The surface this nanobody covers on 3-oxoacyl-ACP reductase, a fatty acid synthesis enzyme from an unclassified Xenorhabdus, centers on a helix bearing both hydrophobic side chains and glutamates. Beside it lie hydrophobic strand residues, a threonine and lysine patch, and a glycine-rich loop.

Target: MLKSGGGAIVNLSAVNGFVGIAGLSPYTVAKHGVIGLTKTAALEFACKNIRVNAVAPGYVSTPKVNELPEEVLHRFSNCHPMKRMAKMEEVAEFISFLLSGKSSFCTRGIYPVDGGYLSQ

Starting nanobody: QVKLEESGGGLVQAGGSLRLSCAASERTSGIRVMAWFRQAPGAEREFVAVINASSGRTYYADSVKGRFTISRDNAKVTVYLQMNNLKREDTAVYFCAVLDIFERSGFIRIYDYWGQGTQVTVSS

Predicted structure:
């Protein structure tokens, strides 16, 4: 869970926070829960100038994921209109932005970093 | 189980400098985002600076731009905040934060860690 300590909190959800994927019920519940928690915390902390947002990635290219058969990697990439998986660095850069003062009017935001996954 | 140890706070004259350090007890195999926040007495906590330790990209609060510099060591274990031309309004408890972004069993995880804070007092 979140450890409050600053003027910005970023939670990690996923596309599973918006939609279901067959066979992933507990993960889907958890990621929907993160969105609910983000919304509630943003309201409760707004008066204290603490922003609370979530990032919702699509499939992310990680060392373990990249060990999977090429057929599976291709399927994951094709789930996104941009026809690739996100890089871990792309998620990290967006988190840094949400922590910074450059996003000072962003709170209660649930931000897909999903290559268009959720637009289908 | 990452623990953060802050140091470098203290009393300093206006116009002076301090360098804060925050050392994480462990390295990470993932991506590490490191940040400083501060809280003045009776005020809300506010963002000061953030660095993505992998890319080196930084962001600063407008109130500290040009005066403060965030950096990290090569091992991405220690984050620094060089504070120059200090002003009375910089007086606060400064907190470091570390966010590790890594993969576990094919899924991305974020763990965040926070320091206990170090006092900076700027006298006129």
């Amino acid at each position: 869970m979140l450890k409050s300590g600053g003027g910005a909190i970023v939670n990690l959800s996923a596309v599973n926070g918006f939609v279901g994927i067959a066979g992933l019920s507990p993960y889907t519940v958890a990621k929907h829960g993160v969105i609910g928690l983000t919304k509630t915390a943003a309201l409760e902390f707004a008066c204290k100038n603490i922003r609370v947002n979530a990032v919702a990635p699509g499939y992310v290219s990680t060392p373990k994921v990249n060990e999977l058969p090429e057929e599976v990697l291709h399927r994951f990439s094709n789930c996104h209109p941009m026809k690739r998986m996100a890089k871990m660095e792309e998620v990290a850069e967006f988190i840094s932005f949400l922590l910074s003062g450059k996003s000072s009017f962003c709170t209660r935001g649930i931000y897909p970093v999903d290559g268009g996954y959720l637009s289908q | 189980q990452v623990k953060l140890e802050e140091s470098g706070g203290g009393l300093v004259q206006a116009g002076g400098s301090l360098r804060l350090s925050c050392a994480a007890s462990e390295r990470t195999s993932g991506i590490r985002v490191m940040a400083w926040f501060r809280q003045a007495p009776g005020a809300e906590r506010e963002f000061v600076a953030v660095i993505n330790a992998s890319s080196g990209r930084t962001y600063y609060a407008d109130s500290v731009k040009g005066r403060f510099t965030i950096s990290r060591d090569n091992a991405k274990v220690t984050v620094y905040l060089q504070m120059n031309n200090l002003k009375r309004e910089d007086t606060a408890v400064y907190f470091c934060a570390v966010l590790d972004i890594f993969e576990r069993s094919g899924f991305i995880r974020i763990y965040d860690y926070w320091g206990q804070g170090t006092q900076v007092t700027v006298s006129s």

Numbering runs sequentially along each chain, without an antibody scheme. All structures and effects here are computational: a prediction, not an assay, decides each outcome.

Initially, the binder's CDR1 rests on the central helix, CDR2 meets its glutamates, and CDR3 stretches across to the strands and the threonine and lysine patch. Each mutant is compared with the working design, the best so far.

## Mutant 1

Ser55Phe/Tyr59Pro/Gly106Ser sharply decreases predicted affinity. In the working design, Ser55 hydrogen-bonds to target Glu93, Tyr59 lies across target Ser96, Phe97, Ser100 and Lys102, and Gly106 grazes target Val65. The mutant has no reliable pose. Losing a hydroxyl, swapping a broad ring for proline and stiffening CDR3 could each contribute.

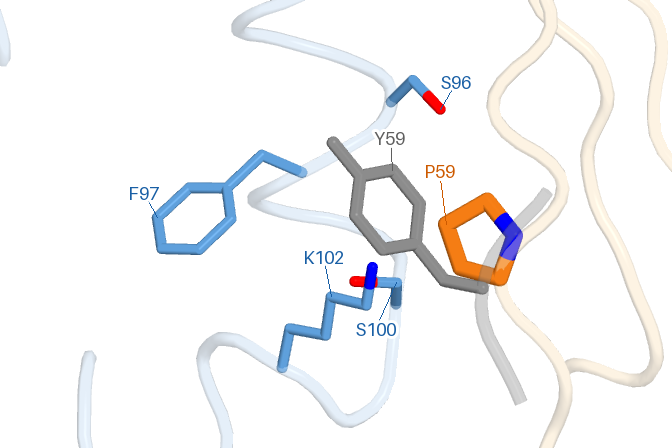
Tyr59Pro near target Ser96, Phe97, Ser100 and Lys102, with the old side chain gray, the new one orange and target residues blue. Dashes in these pictures mark polar contacts in a single prediction; the discussion ignores those that don't recur across predictions.

## Mutant 2

Asn52Gln is predicted to be damaging. Asn52 in CDR2 hydrogen-bonds to target Glu89 and Glu93. Glutamine carries the same amide one carbon farther out, which may fit poorly in this background, though the modelled complex is too uncertain to tell.

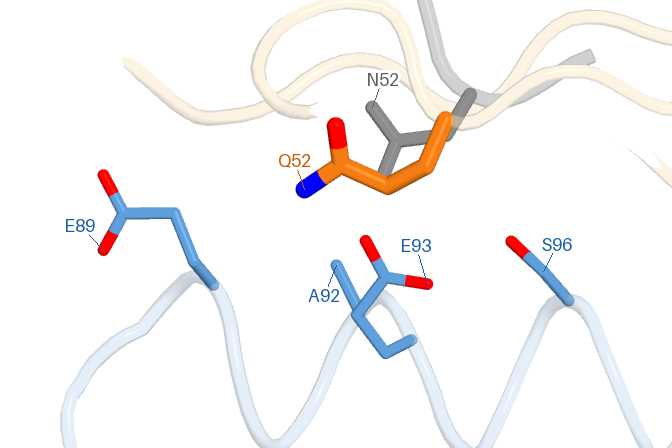
Asn52Gln beside target Glu89, Ala92, Glu93 and Ser96.

## Mutant 3

With Gly106Phe, predicted affinity decreases steeply. Gly106 only brushes target Val65, and no dependable placement emerges with phenylalanine. CDR3 may need glycine's small size or backbone freedom here.

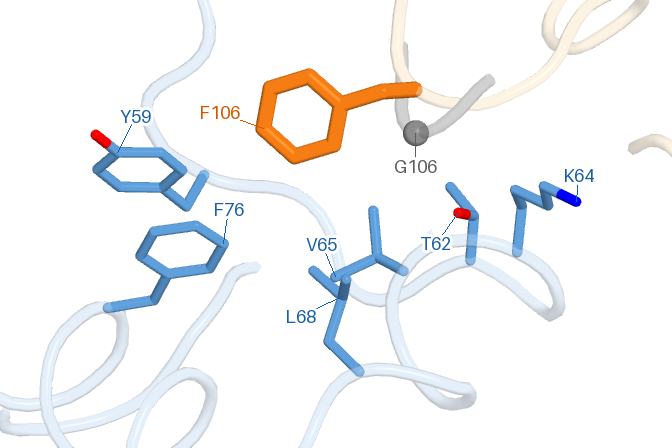
Gly106Phe near target Thr62, Lys64 and Val65.

## Mutant 4

Phe102Val is predicted to be very damaging. Phe102 in CDR3 hardly reaches target Met88, yet the mutant cannot be positioned with confidence. So faint a contact does not explain the loss.

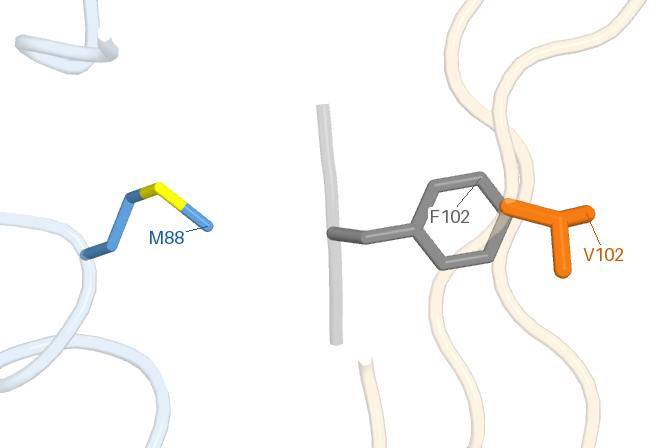
Phe102Val, laid onto the earlier design's pose, near target Met88.

## Mutant 5

Ile31Val/Ile101Val/Asp112Arg increases predicted affinity and becomes the working design. Val31 keeps isoleucine's contacts with target Met88, Glu89 and Ala92, while Val101 sits more loosely against target Ala92 and Ile95. Position 112 trades a glancing contact with target Lys3 for one with Val10.

The binder's Val33 also settles onto target Ala92 and Ser96. Smaller side chains may let the helix seat differently, but the charge reversal could matter too.

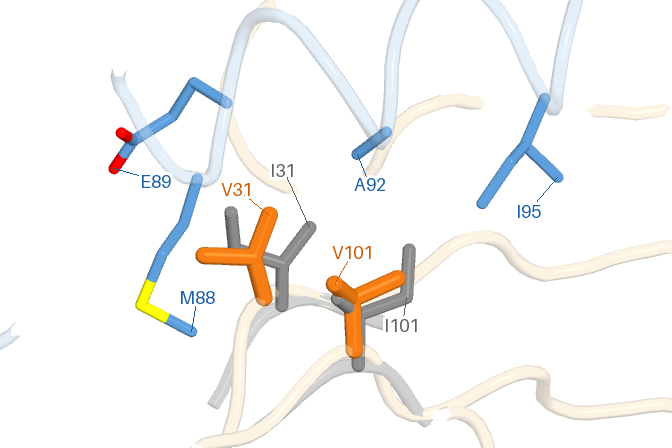
Ile31Val/Ile101Val against target Met88, Glu89, Ala92 and Ile95.

## Mutant 6

Predicted affinity decreases greatly for Val31Ile/Leu99Ala/Arg112Asp, which yields no trustworthy pose. It undoes the latest changes at 31 and 112 and shortens the binder's Leu99, which had leaned on the target's own Leu99. Lost hydrophobic contact is plausible, but inseparable from the reversions.

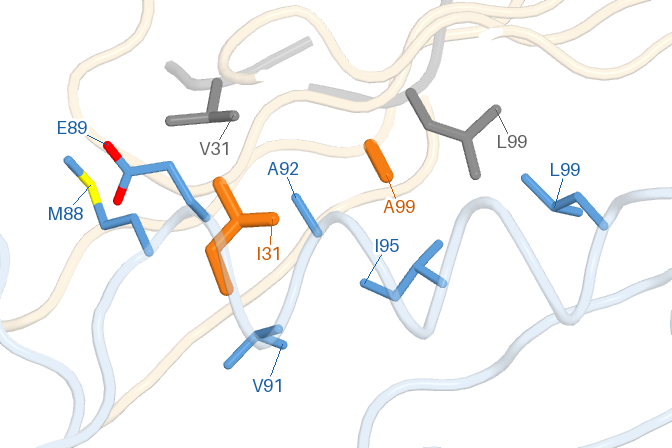
Val31Ile/Leu99Ala near target Met88, Ala92, Ile95 and Leu99.

## Mutant 7

Asn52Gln, now on the updated working design, is predicted to be advantageous and is kept. Asparagine here engages only target Glu93. Glutamine preserves that hydrogen bond, packs against target Ala92 and reaches the backbone of Glu89. The contrast with mutant 2 suggests that the useful side-chain length depends on how neighboring loops sit.

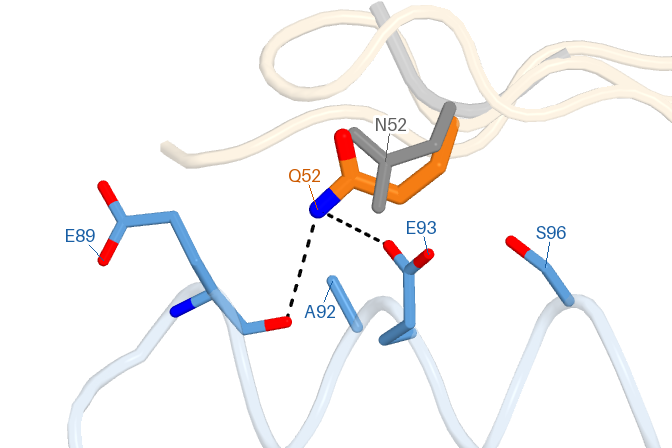
Asn52Gln among target Glu89, Ala92, Glu93 and Ser96.

## Mutant 8

Phe102Tyr leaves predicted affinity essentially unchanged, so phenylalanine stays. Either ring just skims target Met88, and the added hydroxyl finds no evident target partner.

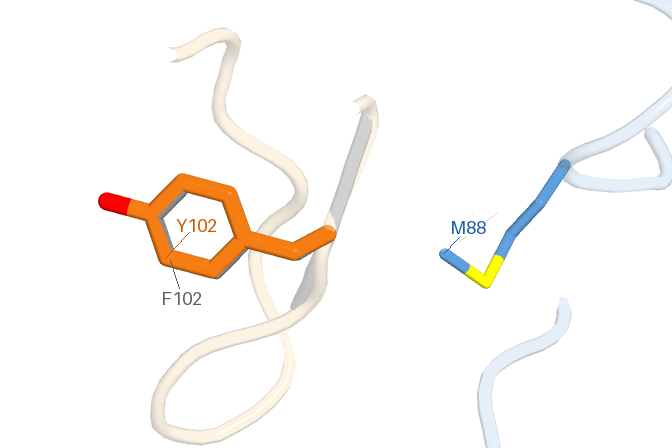
Phe102Tyr next to target Met88.

## Mutant 9

Ile110Asp brings a large decrease in predicted affinity. Ile110 bridges target Leu12 and Ile95, whereas aspartate retains only Leu12. Contacts shift elsewhere too, with the binder's Val33 leaving target Ser96. Putting a carboxylate on this greasy patch probably costs hydration without offering a compensating partner.

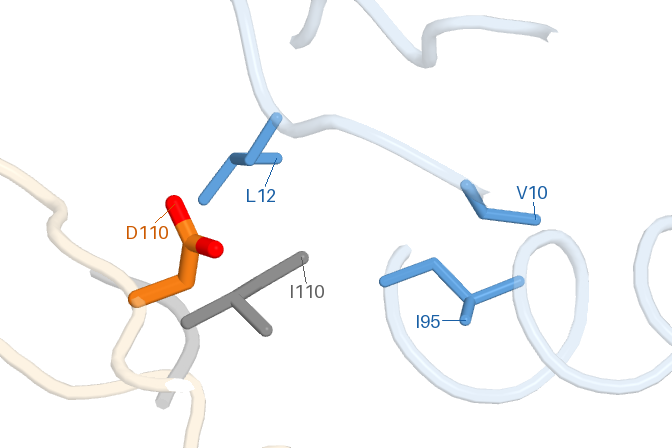
Ile110Asp near target Val10, Leu12 and Ile95.

## Mutant 10

Val50Asp/Gly106Ser/Arg109His is predicted to be highly damaging. Val50 had rested on target Ser96, Gly106 lightly met target Thr62, Lys64 and Val65, and Arg109 grazed target Leu12. The new pose is unreliable. Burying aspartate or restricting the glycine could be responsible, but neither is isolated.

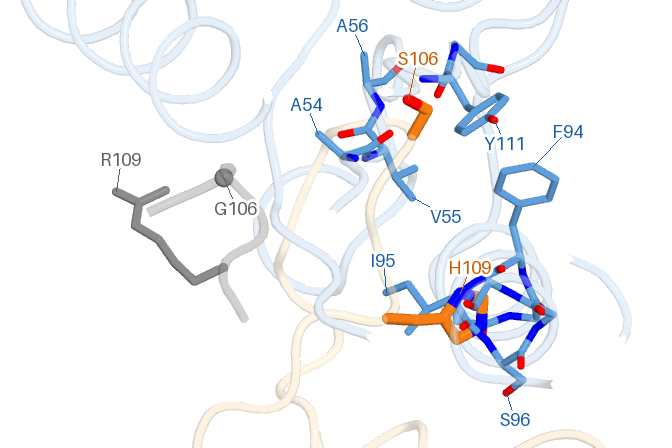
Gly106Ser/Arg109His, laid onto the earlier design's pose, with target residues including Ala92, Glu93, Ile95 and Ser96.

## Mutant 11

For Val31Ile/Ser55Ala/Arg112Gln, predicted affinity decreases substantially. Ile31 meets the same target residues as valine, but Ala55 cannot hydrogen-bond to target Glu93. Arg112, which in the current working design hydrogen-bonds to target Asn11 and the Val10 backbone, becomes a glutamine that merely brushes target Ile9 and Val10. These polar losses are the likeliest cause, though the binder's Val50 and Tyr59 also lose helix contacts.

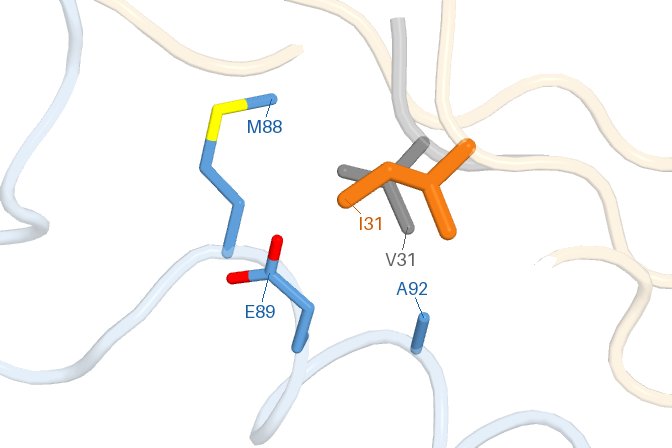
Val31Ile against target Met88, Glu89 and Ala92.

## Mutant 12

Glu103Trp causes a major decrease in predicted affinity. Glu103 in CDR3 nestles against target Thr62 and Lys64, hydrogen-bonding to the threonine and the lysine's backbone. Tryptophan gives no credible pose, probably because a bulky ring cannot replace the carboxylate as an acceptor.

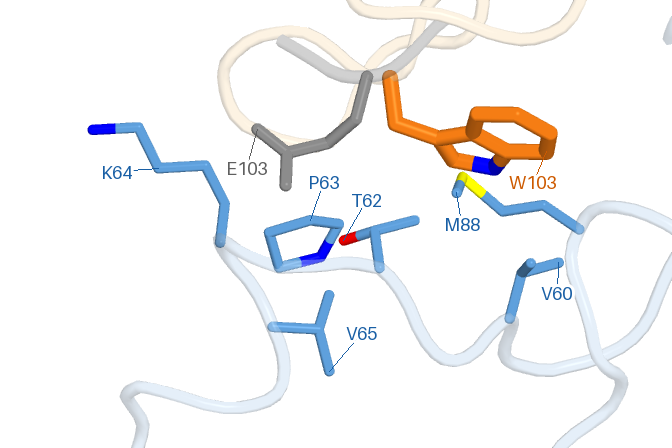
Glu103Trp near target Thr62, Pro63, Lys64 and Val65.

## Mutant 13

Val101Ile/Glu103Gln/Phe107Ser is predicted to be severely damaging, and its placement is uncertain. It adds bulk where Val101 meets target Ala92, neutralizes the group bonded to target Thr62 and Lys64, and removes the ring resting on target Tyr27. Any of these could unsettle CDR3.

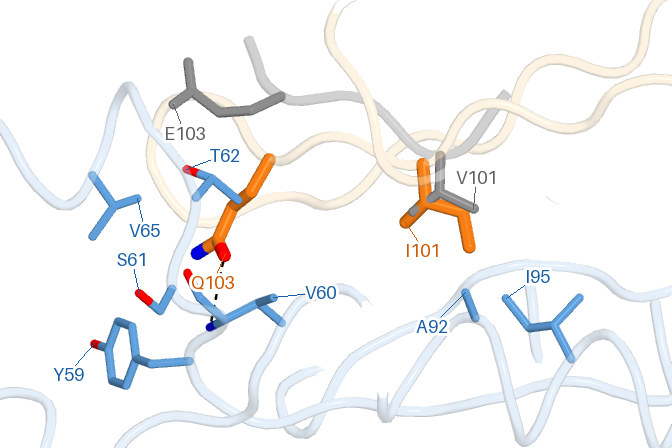
Val101Ile/Glu103Gln near target Thr62, Val65, Ala92 and Ile95.

## Mutant 14

Ser55Leu/Tyr59Leu/Phe107Val decreases predicted affinity. Leu55 touches target Glu93 but cannot hydrogen-bond to it. Leu59 keeps only target Ser100, giving up Ser96, Phe97 and Lys102, while Val107 still reaches target Tyr27. The contacts point to CDR2 as the likelier source of the loss.

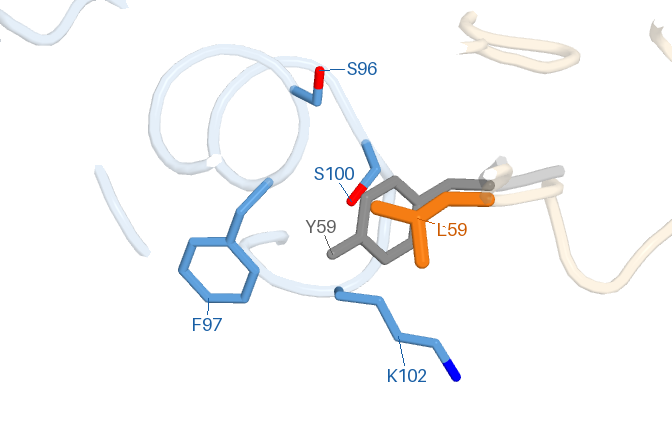
Tyr59Leu beside target Ser96, Phe97, Ser100 and Lys102.

## Mutant 15

With Phe102Ile/Glu103Lys/Arg109Asn, predicted affinity decreases drastically and no convincing pose remains. Phe102 and Arg109 had only marginal contacts, with target Met88 and Leu12 respectively. Glu103Lys is the main suspect, since it replaces a hydrogen-bond acceptor with a positive charge near target Lys64.

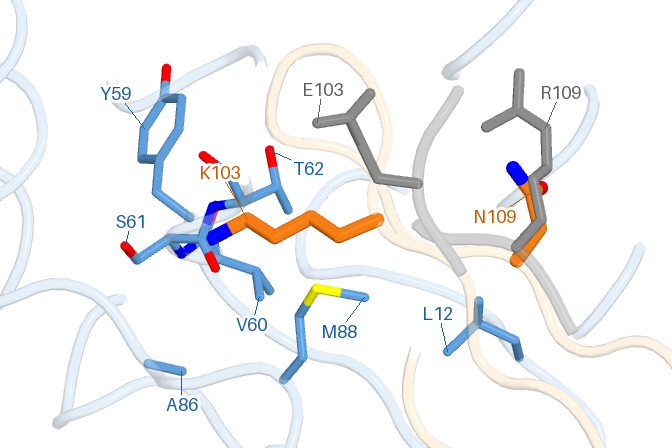
Glu103Lys/Arg109Asn, laid onto the earlier design's pose, near target Leu12, Val60, Thr62 and Met88.

## Mutant 16

Ser55Tyr/Ser105Gly/Arg109Ile is predicted to be strongly damaging. Tyr55 abandons serine's bond to target Glu93 and lies against Glu89. Gly105 loses a faint contact with target Lys64, and Ile109, like arginine, just grazes target Leu12. The binder's Gln52, Val101 and Ile110 all lose packing on the helix, perhaps because the large ring displaces it.

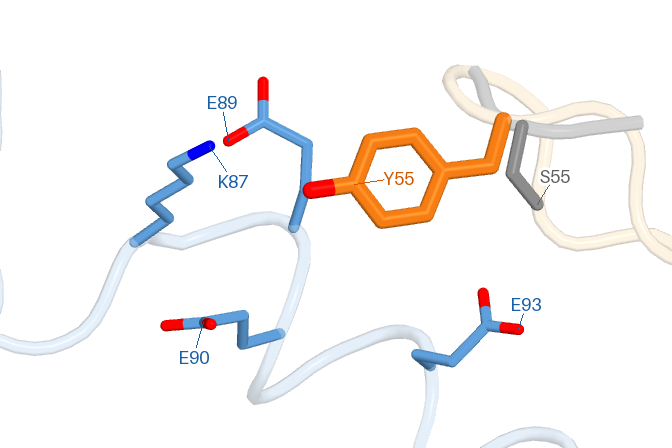
Ser55Tyr near target Lys87, Glu89, Glu90 and Glu93.

## Mutant 17

Predicted affinity decreases heavily with Gln52Phe. Glutamine had donated hydrogen bonds to target Glu93 and the Glu89 backbone. The mutant's pose is unresolved, but a large nonpolar ring seems ill suited to this acidic spot.

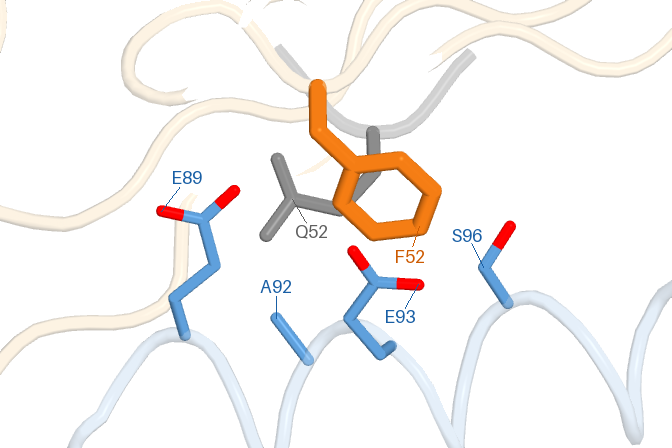
Gln52Phe beside target Glu89, Ala92, Glu93 and Ser96.

## Mutant 18

Phe102Ile on its own is predicted to be advantageous and is carried forward. Like phenylalanine, isoleucine scarcely meets target Met88. The binder's Leu99 shifts from target Leu99 to Ile95, and Gln52 loses its bond to the Glu89 backbone.

The contacts do not clearly explain the gain, which may come through CDR3's shape. Valine was predicted to be damaging here in the starting background, so smaller is not simply better.

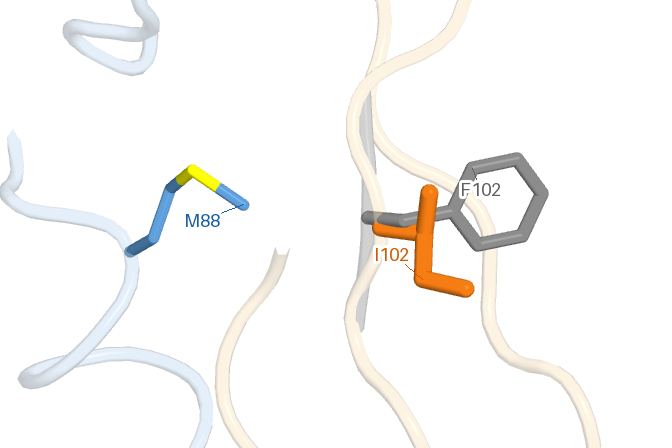
Phe102Ile next to target Met88.

## What the target wants

The best design overall carries Ile31Val/Asn52Gln/Ile101Val/Phe102Ile/Asp112Arg. Its modelled interface is confident, and its predicted affinity is far above that of the start.

Final nanobody: QVKLEESGGGLVQAGGSLRLSCAASERTSGVRVMAWFRQAPGAEREFVAVIQASSGRTYYADSVKGRFTISRDNAKVTVYLQMNNLKREDTAVYFCAVLDVIERSGFIRIYRYWGQGTQVTVSS

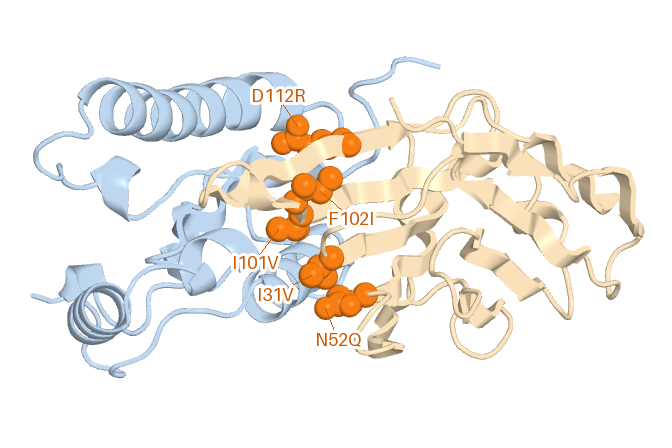
The final complex, with the target pale blue, the binder pale orange and side chains that differ from the start as orange spheres.

The predictions favor aliphatic cover for the target's hydrophobic face. The binder's Val31, Val33 and Val101 gather around target Ala92, while its Leu99, Ile108 and Ile110 cover the patch formed by target Leu12, Val60, Val91 and Ile95. Aromatics serve at the edges, with Tyr59 over target Ser96 and Phe97, and Phe107 on target Tyr27.

Polar sites appear to need matched partners. Target Glu93 takes a hydrogen bond from Ser55 and a salt bridge from Arg57, with Gln52 alongside, an amide favored only after the changes at 31, 101 and 112. Glu103 suits target Thr62 and the Lys64 backbone, and Arg112 suits target Asn11 and the Val10 backbone.

On the binder, the predictions argue against aspartate at 110 and large rings at 52, 103 or 106. Replacing Ser55 or Tyr59 also looks unfavorable, although both were changed only in combinations. Even lightly contacting positions deserve care: the predictions favor keeping glycine at 106 and, in this background, choosing isoleucine at 102.